# Mutations in a minibinder against a GntR family regulator

The target was a GntR family transcriptional regulator from Actinomycetes.

Target sequence: MPTGSDSRALYERVADSLRTSIERGELAPGDTVPPEQELAESHGVSRQTVRQALQQLTNEGLLSSGRGRGRTVRSQARLRWRLSHFESQGNHTADADAWANEVQDQGHLPLQEVSVGLEIPPKAVAERLNLDPEKDIVVVRRRLRYVDDVPFQVADSYFPEDLARGTALMQPKNVSVPGGLLASIGRAQTRMVDEIQIRMPTKDESSRLGLPAGTPVAEHMRTGYDADGLPVRVMVTIAPGDRHTLVYELDAS

Starting minibinder sequence: MEAYEILKNLFVKEGPEYFGISEEEAEKIAEENRDFVKYIADFYEEIGQLESLEFEEVEGLLRLILN

Backbone model:
Amino acid sequence: MPTGSDSRALYERVADSLRTSIERGELAPGDTVPPEQELAESHGVSRQTVRQALQQLTNEGLLSSGRGRGRTVRSQARLRWRLSHFESQGNHTADADAWANEVQDQGHLPLQEVSVGLEIPPKAVAERLNLDPEKDIVVVRRRLRYVDDVPFQVADSYFPEDLARGTALMQPKNVSVPGGLLASIGRAQTRMVDEIQIRMPTKDESSRLGLPAGTPVAEHMRTGYDADGLPVRVMVTIAPGDRHTLVYELDAS
Amino acid sequence: MEAYEILKNLFVKEGPEYFGISEEEAEKIAEENRDFVKYIADFYEEIGQLESLEFEEVEGLLRLILN
């Protein structure tokens, strides 16, 4: 008779056992958990007890939601995303994407899919770029970013169309220049405003990023201003809250 | 084929389903808004993506000429 110092329900004891196996790496990220019947036999409980335990672990974000394919152990890796270093330090000698360098420095494999298009600006973007969403147009550079082949964040950069037209900003590929693309056209950002909202993802965001139910996101909106105080870019990044630590390292004067 | 004609053909082909207009209406609207349609087409031609353009990418912009 299993007797502990507490009165946890049987499904909680099963969930705790499986959680420990995940923490110890006995069940690794990407592994499919054993079938319910096998777990019931090995733990000496009913299949209903196992099902309840697996649902609890899924609600905690440790397992994926299954659709008849079984449940898999979800990766718990976090990316430290340094937001103050990329813009404030300016890597004038590097040709590589600063985000990609950050991912590689943390021992991971970065990949980005980039597209470029014309759009009517979303209201929030139009407001920050001082544009009229009824008649003004933006160039958007859309990025879906991967870490170790897993979709990790969506990062979209919006530019006034007349600023971006005829520049490298229109290239539908990842382009890296010393000092950044805006600096290469004489519009370097000298001041930035970050607005971060913690919210639940849209269905599209959840689908593209493979998010389990109940996973919040950080919507990071960065507005960049040039030396004349004119807004030149709004970057909107959707970062899953269970995979990112947003890091700001600021010098105090 | 000129960039304008490529985008007009896409609008006439797919616009009826998205906007609830006839192909004849779509052709007339595109012709009446030639400068704007050409502007969009020229952008996508410049980035090398006009021939592969999906209607969804320009649907919002093209909705503006329905008024």

All structures and binding effects described here were predicted by computation rather than measured.

## Binder helix 3 and the region preceding it

The first step assessed L61D; the binder was predicted to greatly underperform the starting sequence, which remained the working design. Leu61, in binder helix 3, had rested against target Leu118, Glu119 and Ile137, whereas the Asp61 variant could not be placed reliably on the target. A carboxylate probably suited neither the two hydrophobic side chains nor the acidic Glu119.

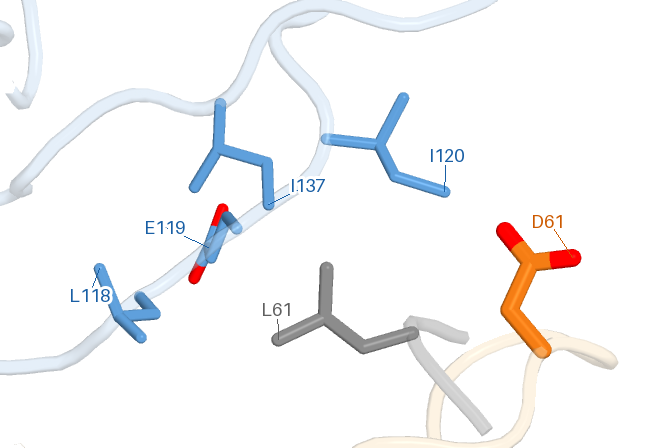
L61D laid onto the earlier design's pose, with the old side chain in gray, the new one in orange, and target Leu118, Glu119, Ile120 and Ile137 in blue. The close-ups each come from a single predicted structure, whose polar contacts are dashed; the text counts only contacts that most of the models share.

The modelled complex bearing Q49M was about as tight as that of the working design. Gln49, in a binder loop, had lain against target Pro172, while methionine only grazed target Val116. The Pro172 contact thus seemed to matter little, and glutamine stayed.

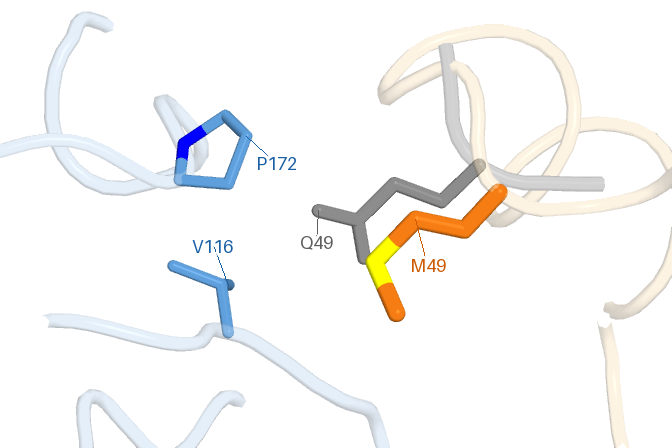
Q49M near target Val116 and Pro172.

Had L64M been adopted, the target was expected to be held about equally tightly. Both leucine and methionine at this helix 3 position leaned on target Ile120, so one hydrophobic side chain apparently stood in for the other. Leucine was retained.

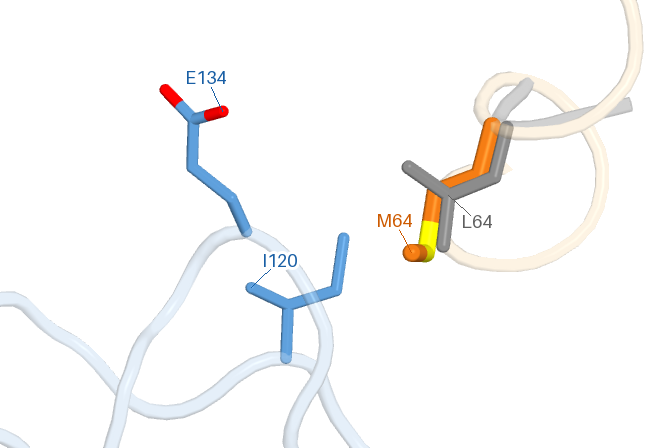
L64M beside target Ile120 and Glu134.

Versus the working design, the pair Y44L and L61Y was predicted to bind far worse, and it was discarded. Tyr44, in binder helix 2, had contacted target Gly117 and hydrogen-bonded to the backbone of target Leu118. The double mutant had no dependable binding geometry. Leucine's side chain could not supply that hydrogen bond, and tyrosine may have crowded the site of binder Leu61, but the two effects could not be separated.

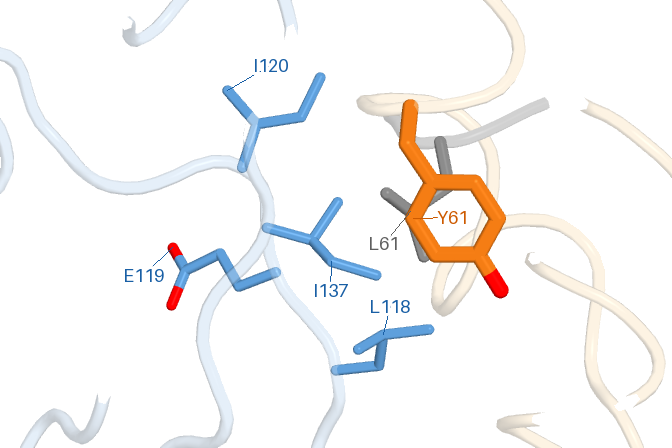
L61Y among target Leu118, Glu119, Ile120 and Ile137.

In terms of predicted binding, L64R was an improvement, and it entered the working design. Arginine preserved leucine's contact with target Ile120 but also reached a target loop, lying against Lys135 and hydrogen-bonding to the backbone of Pro133 and Asp136. Its length and its guanidinium group, a good partner for backbone carbonyls, plausibly supplied the extra grip. Elsewhere, binder Tyr39 gained contact with target Ile137, and binder Phe43 with target Arg165.

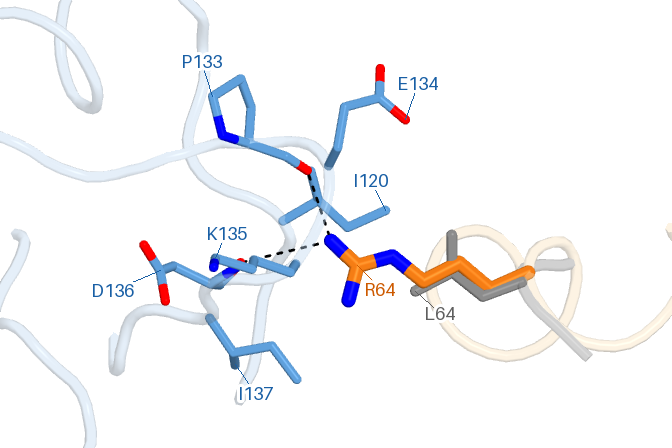
L64R with target Ile120 and the stretch from Pro133 to Ile137.

With E57V, the variant was predicted to roughly match the working design, which was left unchanged. Glu57, in binder helix 3, had only brushed target Leu118, and valine made no persistent contact, so there was apparently little to lose.

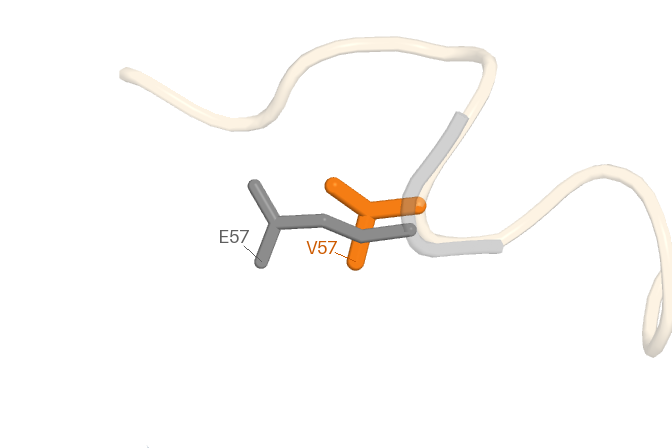
E57V, with no target residue close enough to be drawn.

The next step assessed R64W; the binder was predicted to perform much like the working design. Tryptophan gave up arginine's backbone hydrogen bonds but spread across target Ile120, Glu134, Lys135 and Ile137, while binder Leu61 picked up target Ile120. Broader packing may have offset the lost bonds, suggesting that a large side chain could engage this loop in either way. Arginine stayed.

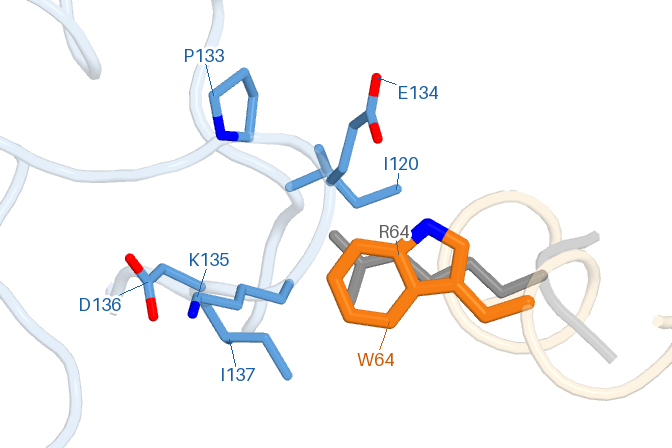
R64W alongside target Ile120 and residues Pro133 through Ile137.

## Binder helices 2 and 3

The modelled complex bearing both F43R and G60P was tighter than that of the working design, and both mutations were carried forward. Phe43, in binder helix 2, had contacted target Gly117, Leu118, Val139, Arg165 and Met170. Arginine lost Gly117 and Val139, kept the others and formed a salt bridge with target Glu161, despite lying near the like charge of Arg165. Position 60, in binder helix 3, only skimmed target Ile120 as either glycine or proline.

Nearby, binder Ile40 gained contact with target Leu118. Binder Glu46 exchanged its salt bridge with target Arg165 for packing on that residue and a hydrogen bond to the backbone of target Gly166. Binder Tyr44 and Gln49 lost touch with target Gly117 and Pro172, respectively. The Glu161 salt bridge was a plausible source of the gain, but neither mutation was tested alone.

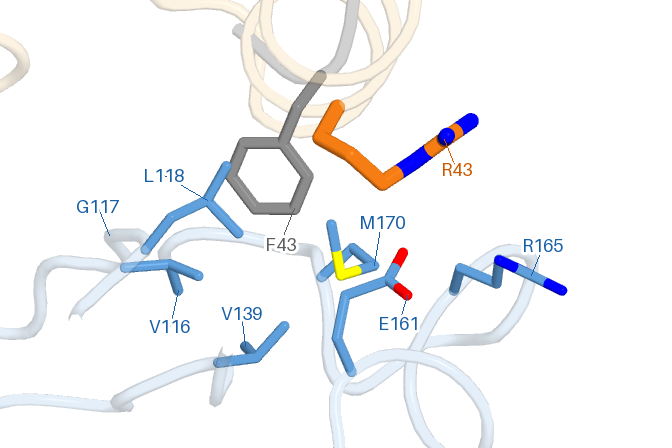
F43R among target residues including Leu118, Val139, Glu161, Arg165 and Met170.

Had R64H been adopted, the target was expected to be held far more weakly. Binder Arg64 had by then been hydrogen-bonding to the backbone of target Pro133, Lys135 and Asp136, and the histidine variant yielded no trustworthy complex. Histidine probably offered neither arginine's reach nor tryptophan's broad surface, and it was rejected.

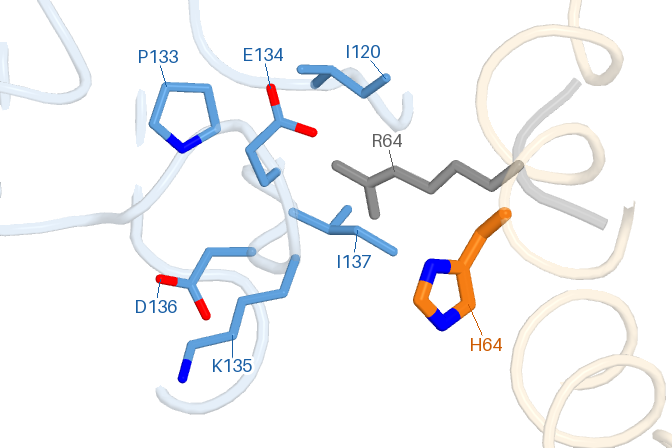
R64H next to target Ile120 and the Pro133 to Ile137 loop.

Versus the working design, P60Q was predicted to bind about equally well, and proline remained. Glutamine, like proline, made only glancing contact with target Ile120. Binder Tyr44 regained target Gly117, while binder Glu57 lost a salt bridge that it had by then formed with target Arg142. Proline itself therefore appeared unnecessary at position 60.

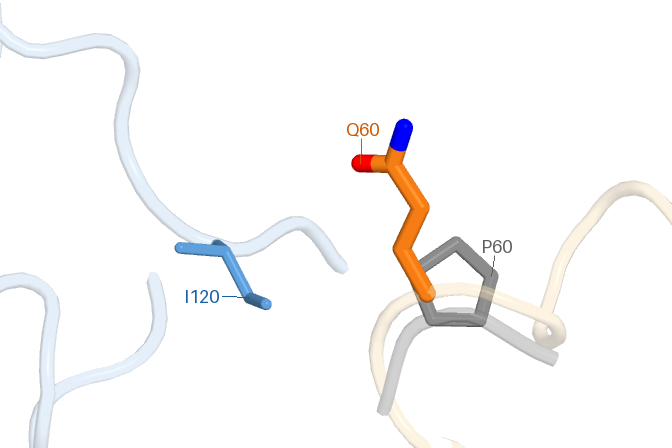
P60Q near target Ile120.

In terms of predicted binding, L61N was a large setback and was not kept. Binder Leu61 had nestled against target Leu118 and Ile137; with asparagine, the binder's placement became uncertain. Since a neutral amide fared poorly, as aspartate had, the shared problem was probably the loss of hydrophobic packing rather than charge alone.

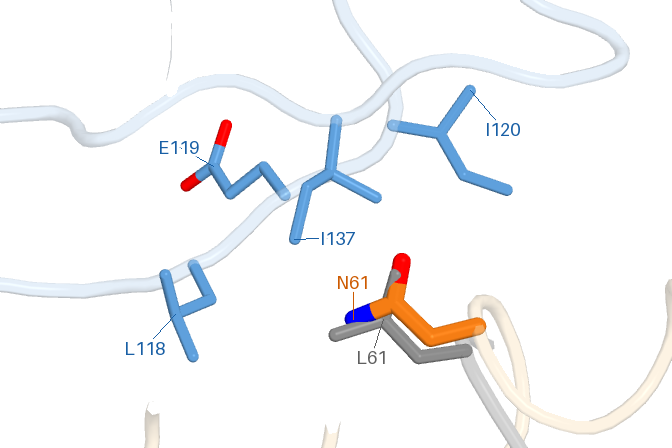
L61N with target Leu118, Glu119, Ile120 and Ile137.

## Contacts around target Glu161 and the nearby loops

When E46R was introduced, the working design remained by far the better predicted binder and was retained. Glu46, in binder helix 2, had lain against target Arg165 and Met170 and hydrogen-bonded to the Gly166 backbone. No reliable arrangement emerged with arginine, possibly because it added positive charge where target Arg165 and binder Arg43 were already close together.

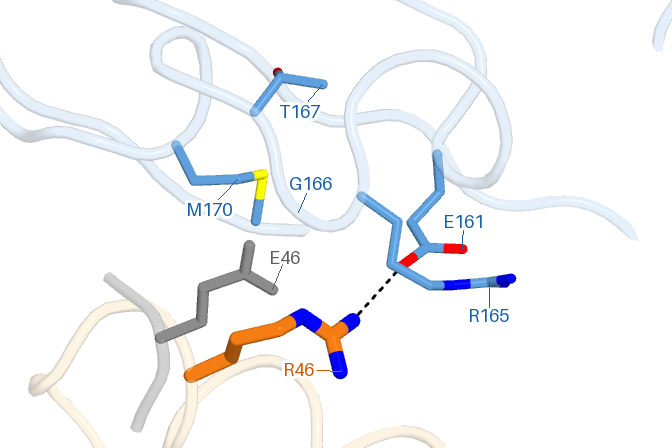
E46R near target Glu161, Arg165, Gly166, Thr167 and Met170.

Y39D and E46P were assessed together; the binder was predicted to fall far short of the working design, and neither was kept. Tyr39, in binder helix 2, had touched and hydrogen-bonded to target Glu161, but the double mutant could not be positioned with confidence. Aspartate may have repelled Glu161, while proline could have distorted the helix and removed the contacts of binder Glu46. Either or both could have been responsible.

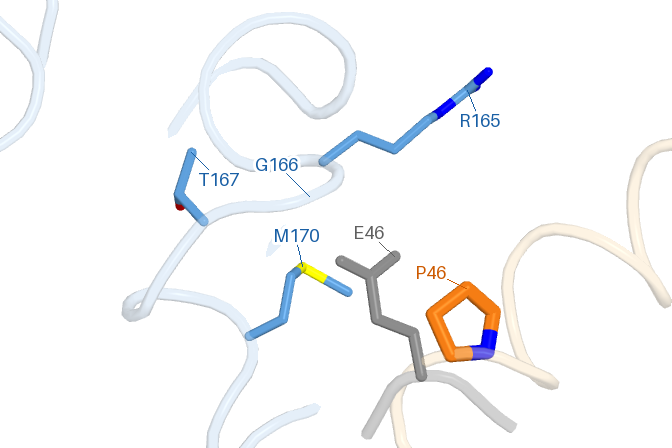
E46P beside target Arg165, Gly166, Thr167 and Met170.

The complex bearing R64L was predicted to be far looser than that of the working design, so arginine stayed. Leucine could not replace arginine's hydrogen bonds to the backbone of target Pro133, Lys135 and Asp136, and no convincing bound structure was obtained. The contacts did not explain the size of the loss, since the starting binder had engaged the target with leucine here.

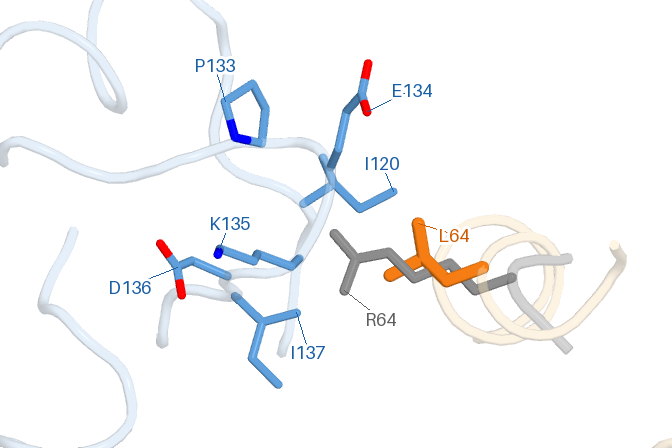
R64L with target Ile120 and loop residues Pro133 to Ile137.

With Y39R in place, the target was expected to be held more tightly, and the mutation was adopted. Tyrosine's hydrogen bond to target Glu161 gave way to a salt bridge, with packing preserved. Arginine also contacted target Ile137 and hydrogen-bonded to the backbone of target Lys135. The gain probably came from pairing with the acidic side chain while also engaging the neighboring loop.

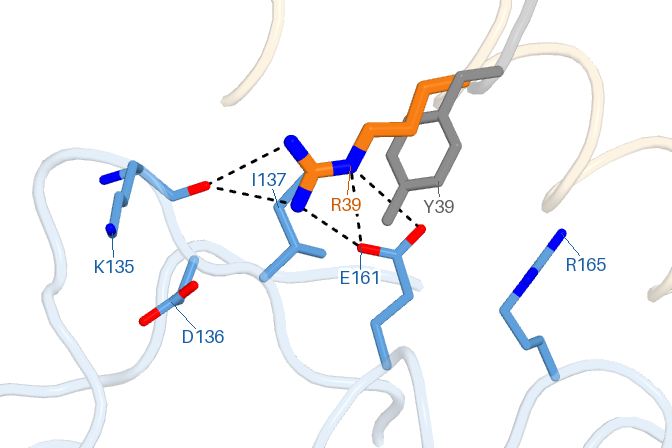
Y39R among target Lys135, Asp136, Ile137, Glu161 and Arg165.

## The interface as a whole

The best design carried Y39R, F43R, G60P and L64R, and was predicted to bind far better than the starting sequence, with a confidently modelled interface.

Final sequence: MEAYEILKNLFVKEGPEYFGISEEEAEKIAEENRDFVKRIADRYEEIGQLESLEFEEVEPLLRRILN

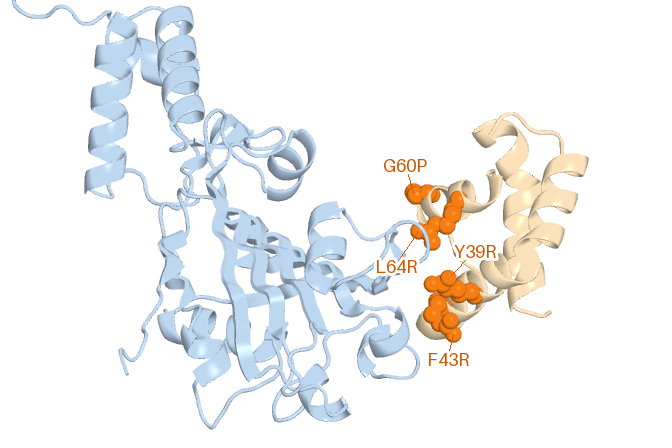
The whole final complex, with the target in pale blue, the binder in pale orange and the side chains that differ from the start as orange spheres.

The predictions favored a hydrophobic center bordered by long polar side chains. At the center, leucine suited binder position 61, against target Leu118 and Ile137. Binder Phe36, Ile40 and Ile47 added nonpolar contacts and Tyr44 a hydrogen bond to the target backbone, although none was tested individually.

Around that center, the predictions favored arginine at binder position 39, paired with target Glu161. Binder Arg43 shared that partner, though its benefit was seen only together with G60P. Position 64 called for a side chain large enough to engage the target's Lys135 loop: arginine, or tryptophan in the one background tested. Glutamate suited position 46, beside target Arg165, while binder positions 49, 57 and 60 tolerated the mutations tried.

The changes to avoid, according to the predictions, were small polar or acidic residues at binder position 61, arginine at 46, histidine or leucine at 64, and the pairs Y44L with L61Y and Y39D with E46P.